# Reading an Antibody Interface on a DjlA Domain

## The site and the starting antibody

How does an antibody hold a surface where acidic side chains sit beside nonpolar ones, with a few basic groups and stretches of exposed backbone in between? Positive charge is needed for the acids, nonpolar surface for the greasy patches, and polar groups for the backbone. A side chain that suits one patch can be wrong for its neighbor.

The target is the N-terminal domain-containing protein of the co-chaperone DjlA from Desulfatibacillum. No antibody described here has been made or tested; the structures and the effects on binding are all computed predictions. Residues are numbered sequentially along each chain as shown.

Target: MNENDVVACLANVLMIAGSDNKFTLQEQEIVEWVRLELGADDALLEQAVALVHGGNYQITPAGRFSDQVRNLEDMLLVSMADNTLAAEEKKEILHFAQQLKLTQDQINRMLAQTKALLKGVGRRCNACGTSLDPSDNFCTECGAKIQ

Starting antibody, heavy then light: VH: DVQLQESGPSLVKPSQTLSLTCSVTGDSVTSDVWSWIRKFPGNRLEYMGYVDHDGSTYYNPSLKSRISITRDTSKNQYYLDLNSVTTEDTATYYCANLAKSYWGQGTLVTVSA VL: DIVLTQSPATLSVTPGNSVSLSCRASQSVRNKLHWYQQKSHESPRLLIKAASTRMSGIPSRFSGSGSGTDFTLSINSVETEDFGMYFCQQREDRNFTFGGGTKLEIK

Here is the predicted structure of the unmutated complex.
């Protein structure tokens, strides 16, 4: 993906995270994890924040199909972090999934995987204290096993 | 302020055991993960392995029959033993804490008859 | 093992110009790719962790980007203190392999 695509992917996640104008700690951790997974620096995140705060941004598919599927997964993750799925968020996510022509079974599997991943958010390594990726079996900062 | 300092012989004969000490000040070897890395002539870096906060170890599979990493918590030191060395083990050896990005200054060990 | 291929092997640059260094992984490492600088007779210094996070004290002219298998370290307006070796390292797998390095030298 080019930088404009990365900014759009971040902006899509921010639109879902910031829909009620409140940014929980868990949402902040997820946004930071998404930024790192996309390979974006702080400057690109700032551009995405500015784009969303400009008030005219619409959720826009960016990159290749695989990038768009990953972006949908990230939007689902952040939407589940606030413990409620607002009707407006649900509409946006469903519209995005329909553009990707995903079946209901594929969407249901994504939801189940996202729910499991959310349980791992906020874990810290017992050896080095760093924040852990929810899906990892070893700390990627120090190598210690995750128990 | 954390400091790591390698010490040991600079010359080792083939077939002998290469033994190095890392002395840690400003942090405890009973916490975090403590690693050994080496740099060969020609600027190639190789991760060798670690000992962690509870004494568990990990070794690079290419070395696992020859390597031992241990610690002495009373001296706040950890150690590298590399058995049956050859001239291909000539390198600069670093002790490091990768999570906090602390590195020793490195010590050159030459394996030569 | 995850193999990291750095290119170019040597990069000659006039101070003030900008450069990009490439690191390609043999399989996805997600964002678990780090960049180090090593000057002669010094230990490696971590510049960028997790593909894009600049370490405290590292000048803003350094930036990292990429994910999966293709990663770039960019140095905007190279300064004379920047010359030396640059290594990438992956931490996706516990055998934390390094790339072969790129030598940044004065043109």
């Amino acid at each position: 993906m080019n930088e404009n695509d990365v900014v759009a992917c971040l902006a899509n996640v921010l639109m879902i995270a910031g829909s009620d104008n409140k940014f929980t700690l868990q949402e902040q951790e997820i946004v930071e994890w998404v930024r790192l997974e996309l390979g974006a620096d702080d400057a690109l995140l700032e551009q995405a924040v500015a784009l969303v705060h400009g008030g005219n941004y619409q959720i826009t598919p960016a990159g290749r199909f695989s990038d768009q599927v990953r972006n949908l997964e990230d939007m689902l993750l952040v939407s589940m972090a606030d413990n409620t799925l607002a009707a407006e968020e649900k509409k946006e996510i469903l519209h995005f999934a329909q553009q990707l022509k995903l079946t209901q079974d594929q969407i249901n599997r994504m939801l189940a995987q996202t729910k499991a991943l959310l349980k791992g958010v906020g874990r810290r390594c017992n050896a080095c204290g760093t924040s852990l990726d929810p899906s990892d079996n070893f700390c990627t900062e120090c190598g210690a096993k995750i128990q | 302020d954390v400091q790591l300092q390698e010490s040991g012989p600079s010359l080792v004969k083939p077939s002998q055991t290469l033994s190095l000490t890392c002395s840690v000040t400003g942090d405890s070897v009973t916490s975090d993960v403590w690693s050994w890395i080496r740099k060969f002539p020609g600027n190639r870096l190789e991760y060798m392995g670690y000992v962690d906060h509870d004494g568990s170890t990990y070794y690079n599979p290419s070395l696992k029959s020859r390597i031992s990493i241990t610690r002495d918590t009373s001296k706040n030191q950890y150690y590298l033993d590399l058995n049956s060395v050859t001239t291909e083990d000539t390198a600069t050896y670093y002790c490091a804490n990768l999570a906090k990005s602390y590195w020793g200054q490195g010590t050159l060990v030459t394996v030569s008859a | 093992d995850i193999v990291l291929t750095q290119s170019p092997a040597t990069l000659s640059v006039t101070p003030g110009n900008s450069v990009s260094l490439s690191c390609r992984a043999s399989q996805s490492v997600r964002n678990k790719l780090h960049w180090y600088q090593q000057k002669s007779h010094e230990s490696p210094r971590l510049l960028i962790k997790a593909a894009s996070t600049r370490m405290s004290g590292i000048p803003s002219r350094f930036s990292g980007s990429g994910s999966g298998t293709d990663f770039t370290l960019s140095i905007n307006s190279v300064e004379t203190e920047d010359f030396g070796m640059y290594f990438c390292q992956q931490r996706e797998d516990r055998n934390f392999t390094f790339g072969g390095g790129t030598k940044l030298e004065i043109k």

The target offers a helical stretch, W33 to L38, and loops that include D133, D136, T140, E141, C142, G143 and K145. In the starting model, the light chain covers the helix and most of the acids, while the heavy chain sits over A127, C128, C142 and G143. This antibody is the first parent sequence.

## Light CDR3 and its arginine

What does the light-chain substitution R91L, in CDR3, do to the starting antibody?

The design ranks lower, so the parent sequence stays. In the parent, light R91 lies against target T140 and E141, forms a salt bridge with E141 and hydrogen-bonds to its backbone. The position of L91 can't be modelled reliably, but leucine has no charge to offer E141, which probably contributes to the loss.

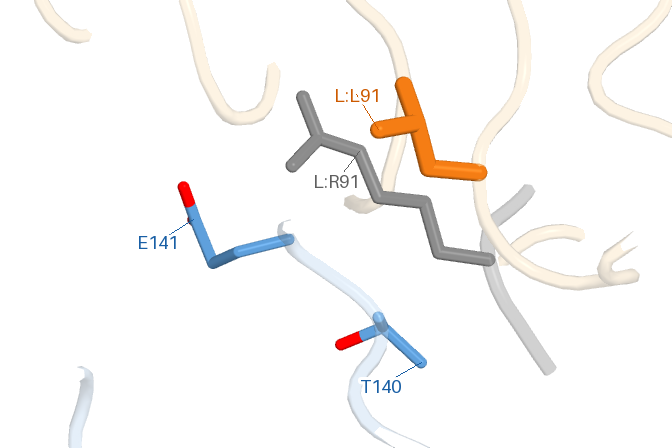
Light R91L, with the old side chain in gray, the new one in orange and target residues T140 and E141 in blue. Only one of the repeated predictions is pictured each time, with dashes for its possible hydrogen bonds; the text goes by what most predictions agree on, which may be fewer bonds.

Suppose light R91 becomes tryptophan instead, as R91W, alongside light F96Y in the same loop and heavy D52Y in CDR2. How does this design compare?

It scores below the parent sequence, which is kept. Light F96 rests on target C142 and G143 in the parent, while heavy D52 has only slight contact with A144. None of the three new side chains has a dependable modelled position. Losing the arginine's charge opposite E141 may again matter, but the three substitutions can't be separated.

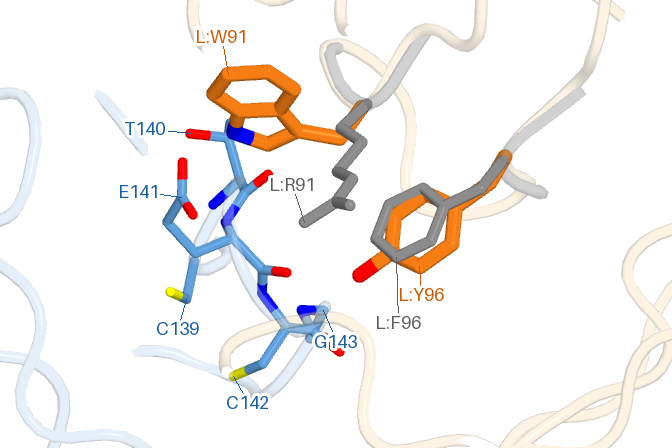
Light R91W and F96Y laid onto the earlier design's pose, with target residues C139, T140, E141, C142 and G143.

## Heavy CDR1 and CDR2 over the cysteine loop

Heavy V33 is a small nonpolar residue in CDR1. What follows from V33F?

Predicted binding is reduced, and valine remains in the parent sequence. That valine sits against target C142. The model doesn't place F33 with confidence, so its contacts can't be read; the larger aromatic ring may simply be too big for the space.

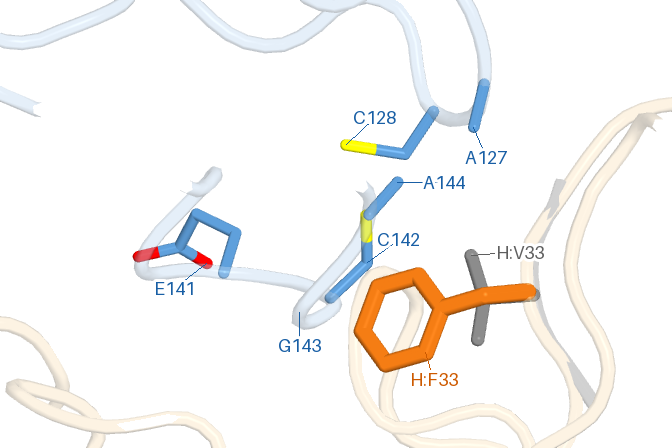
Heavy V33F laid onto the earlier design's pose, with target residues A127, C128, E141, C142, G143 and A144.

Now combine heavy Y50F, in CDR2, with light E92S and D93E, in CDR3. Is the parent sequence still the better one?

No: this design ranks higher and becomes the new parent sequence, carrying all three substitutions. Heavy F50 keeps its contact with target G143 but gives up the tyrosine's hydrogen bond to the G143 backbone. Light S92 and E93 each make slight contact with F138, where their predecessors had no steady contact. Elsewhere, light K32 gains a hydrogen bond to T140, and light R94 trades its packing against G143 for a hydrogen bond to that residue's backbone, though it now lies near the like-charged K145. Removing the negative charge of E92 plausibly suits an acidic site, but no single substitution can claim the gain.

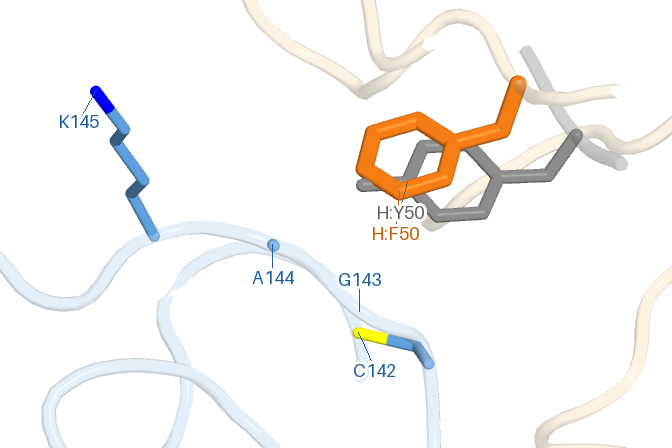
Heavy Y50F, with target residues C142, G143, A144 and K145.

## Charges shared between the loops

What if the light chain takes R30S in CDR1 together with R91N and S92W in CDR3?

The modelled interface deteriorates badly, and the parent sequence is unchanged. Light R30 forms salt bridges with target D133 and D136, and light R91 forms one with E141; S92 has little contact to lose. The replacements have no trustworthy modelled positions. Two positive charges facing acids disappear at once, a likely part of the cost, although W92 could also contribute.

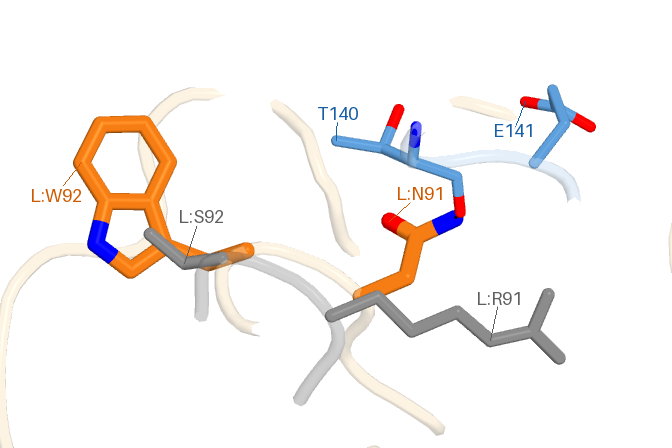
Light R91N and S92W, with target residues T140 and E141.

How does the antibody fare with light R30N and R91L plus heavy V33S?

This design ranks far lower than the parent sequence, which carries on. The same two arginines lose their charge, and heavy V33, the neighbor of target C142, becomes small and polar. The new side chains are not placed reliably. Lost charge pairing with the target's acids is again a reasonable inference, but the share due to V33S is unknown.

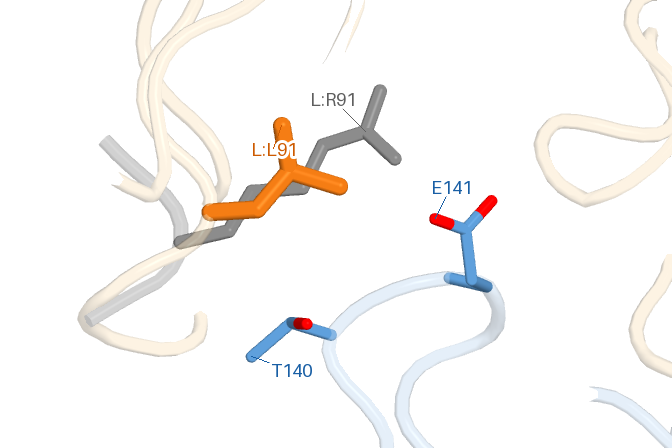
Light R91L, with target residues T140 and E141.

Consider heavy V33D and L98K, in CDR1 and CDR3, with light R91H. Where does this design land?

Far below the parent sequence, which stays in place. Heavy L98 only grazes target E141 beforehand, so the established contacts at stake are those of heavy V33 with C142 and light R91 with T140 and E141. No confident placement exists for D33, K98 or H91. An acid in place of valine probably sits poorly against C142, yet the combination leaves the blame open.

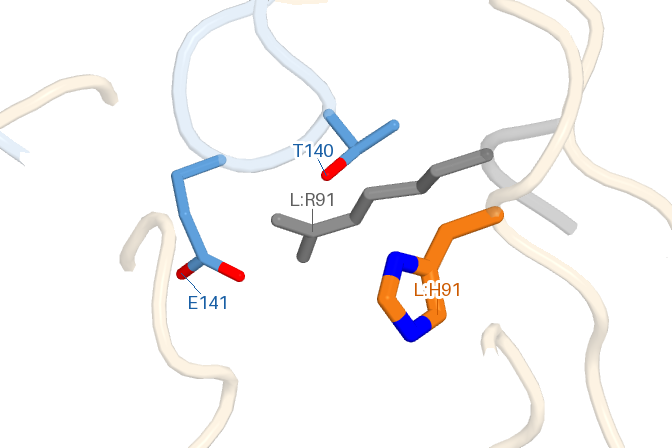
Light R91H, with target residues T140 and E141.

## Heavy V33 and the edge of light CDR3

Isoleucine is only slightly larger than valine and equally nonpolar. What does heavy V33I do by itself?

It is expected to reduce affinity, and V33 stays. This time the side chain is well placed: I33 touches target A127 and A144 as well as C142, and light S52 gains a hydrogen bond to R35. The contacts therefore don't explain the result. More contact on paper is not always a better predicted fit.

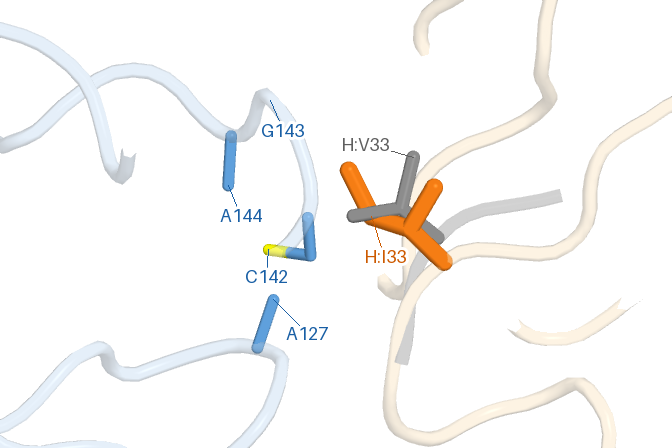
Heavy V33I, with target residues A127, C142, G143 and A144.

Light position 92 now holds serine. What does S92R change?

Predicted binding is improved, and R92 joins the parent sequence. R92 itself, like S92, has only slight contact with target F138. The visible gains are in CDR1, where light R30 adds a salt bridge with E37 and a hydrogen bond to S135, and light N31 swaps its hydrogen bond to the L36 backbone for one to E37. An extra positive charge may suit the acidic surroundings generally, but the model shows no direct partner for it.

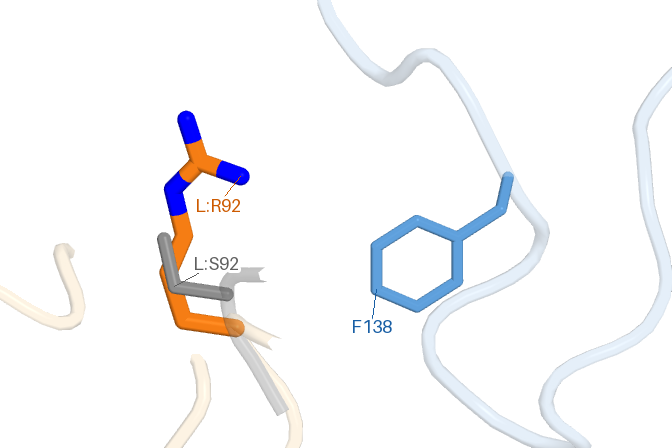
Light S92R, with target residue F138.

With that parent sequence in place, how does heavy V33F perform?

It ranks far lower, and V33 is retained. As before, valine contacts target C142 and the phenylalanine can't be positioned with confidence. Excess size remains a plausible reason, since the smaller enlargement to isoleucine is also unfavorable.

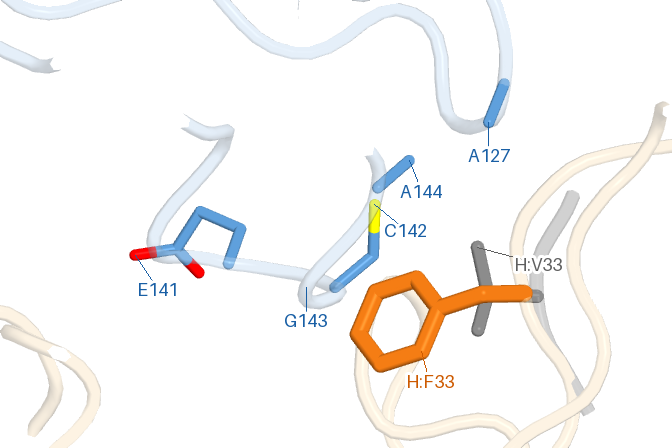
Heavy V33F laid onto the earlier design's pose, with target residues A127, E141, C142, G143 and A144.

Next to light R92 is an acid, E93. What does E93R do?

The modelled interface deteriorates sharply, so E93 remains. In the parent, E93 makes only slight contact with target F138, and R93 has no reliable position, so direct contacts say little. The substitution puts three arginines in a row, at 92, 93 and 94, and repulsion among them could be a cause.

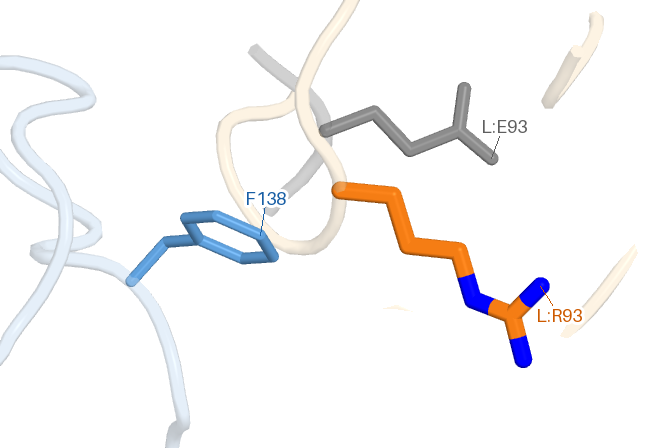
Light E93R, with target residue F138.

## Light CDR1 and CDR2 along the helix

Can a larger aromatic residue at the base of light CDR1, H34Y, change the ranking?

Predicted binding is essentially unchanged, and H34 stays in the parent sequence. The contacts look better: H34 has little to do with target E141, whereas Y34 rests against it and hydrogen-bonds to it, and heavy A99 also reaches C142. Why these additions bring no predicted gain isn't clear from the model.

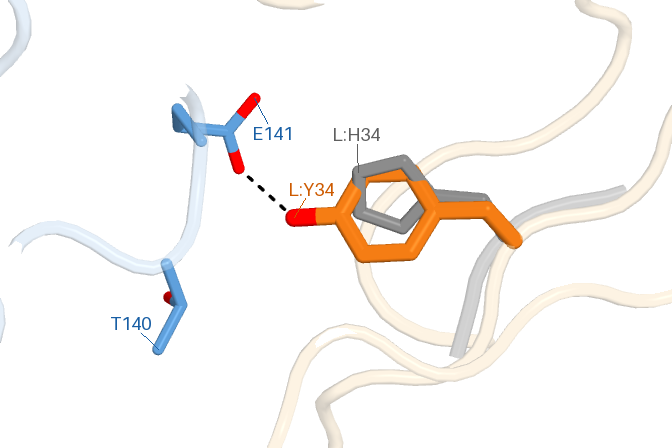
Light H34Y, with target residues T140 and E141.

In light CDR2, alanine 50 has room to grow on paper. What does A50L bring?

It scores about level with the parent sequence, which is kept. Both A50 and L50 lie against target L36. The contact is nonpolar either way, so it is unsurprising that the larger side chain makes little difference.

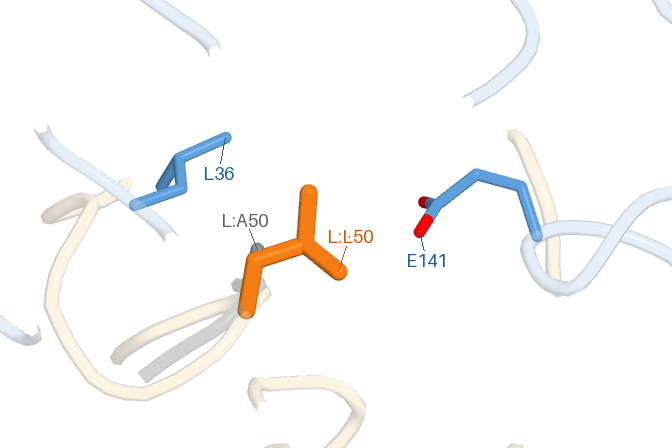
Light A50L, with target residues L36 and E141.

Nearby in the same loop, how does T53L compare?

This design ranks lower, leaving T53 in place. Light T53 hydrogen-bonds to target R35, while L53 touches L36 instead. Light S52 also loses its hydrogen bond to R35, A50 loses contact with L36, and N31 switches from E37 to the L36 backbone. Leucine's side chain can't hydrogen-bond, so the lost polar link to R35 is the likeliest explanation.

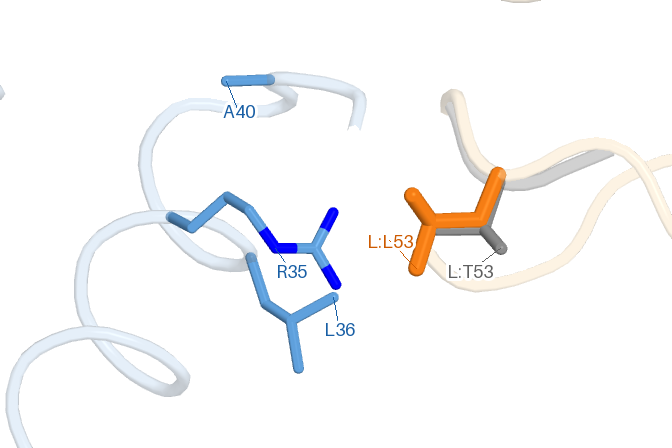
Light T53L, the old binder laid onto the new pose, with target residues R35, L36 and A40.

## Light CDR3 and CDR1 around the acids

Lysine keeps the positive charge of arginine. What happens when light R91K is joined by light R92V and heavy S31Y, in CDR1?

The combination ranks far lower, and none of it is carried forward. K91 still touches target T140 and E141 and hydrogen-bonds to the E141 backbone, but the salt bridge with E141 is gone. V92 and heavy Y31 make the same slight contacts as their predecessors, with F138 and A127. Light N31 gains a hydrogen bond to the L36 backbone, but light R30 loses its links to E37 and S135, and K32 loses its salt bridge with D136. Weaker charge pairing fits the drop, though no one substitution can be singled out.

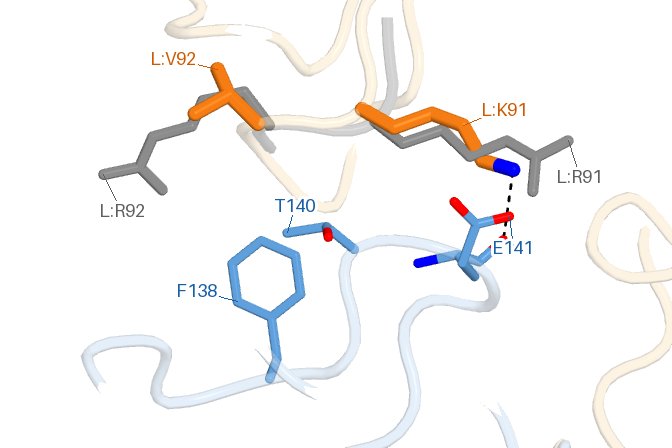
Light R91K and R92V, with target residues F138, T140 and E141.

Finally, light N31 sits between the helix and the acids. What does N31Y do there?

It ranks higher than the parent sequence and replaces it. N31 touches target L36 and hydrogen-bonds to E37; Y31 lies against both residues and hydrogen-bonds to D133. Tyrosine plausibly suits this mixed spot because it offers a broad aromatic surface and can still form a polar link.

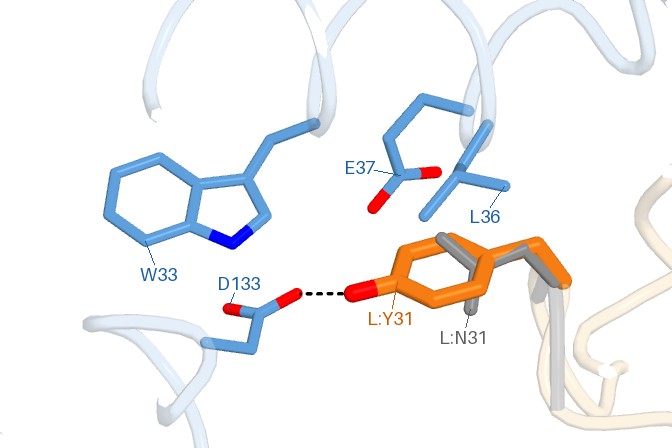
Light N31Y, with target residues W33, L36, E37 and D133.

## The final antibody

This last design is the overall best, and it ranks far higher than the starting antibody. It differs by heavy Y50F and light N31Y, E92R and D93E.

Final antibody, heavy then light: VH: DVQLQESGPSLVKPSQTLSLTCSVTGDSVTSDVWSWIRKFPGNRLEYMGFVDHDGSTYYNPSLKSRISITRDTSKNQYYLDLNSVTTEDTATYYCANLAKSYWGQGTLVTVSA VL: DIVLTQSPATLSVTPGNSVSLSCRASQSVRYKLHWYQQKSHESPRLLIKAASTRMSGIPSRFSGSGSGTDFTLSINSVETEDFGMYFCQQRRERNFTFGGGTKLEIK

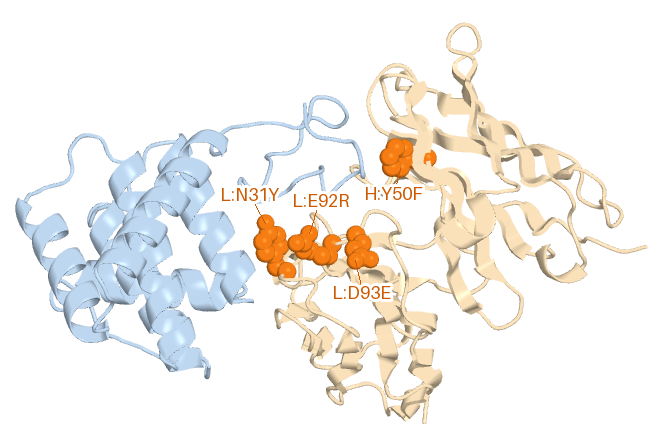
The whole final complex, with the target in pale blue, the binder in pale orange and the side chains that differ from the start as orange spheres.

## What this target wants from a binder

The predictions favor positive charge in light CDR1, where R30 and K32 face target D133 and D136, and R30 also reaches E37. Both designs that remove R30 fall far behind, though always with other substitutions. Between them, Y31 combines aromatic surface with hydrogen bonding.

In light CDR3, they favor arginine at 91. Leucine alone ranks lower there, and tryptophan, asparagine, histidine and lysine all appear in losing combinations. Its salt bridge with E141 is absent from the final model, so the contacts with T140 and the E141 backbone may matter too. Arginine is favored at 92 and an acid at 93, where a further arginine is strongly unfavorable.

In light CDR2, a polar residue at 53 is preferred for target R35, while positions 50 and, in CDR1, 34 tolerate a larger side chain without predicted benefit.

On the heavy chain, valine is the choice at 33: phenylalanine and isoleucine each rank lower alone, and serine and aspartate do so in combinations. Phenylalanine at 50 is acceptable against G143, but its own contribution isn't isolated. Above all, the predictions advise against giving up positive charge near the acids, crowding V33, or judging a substitution by its added contacts alone.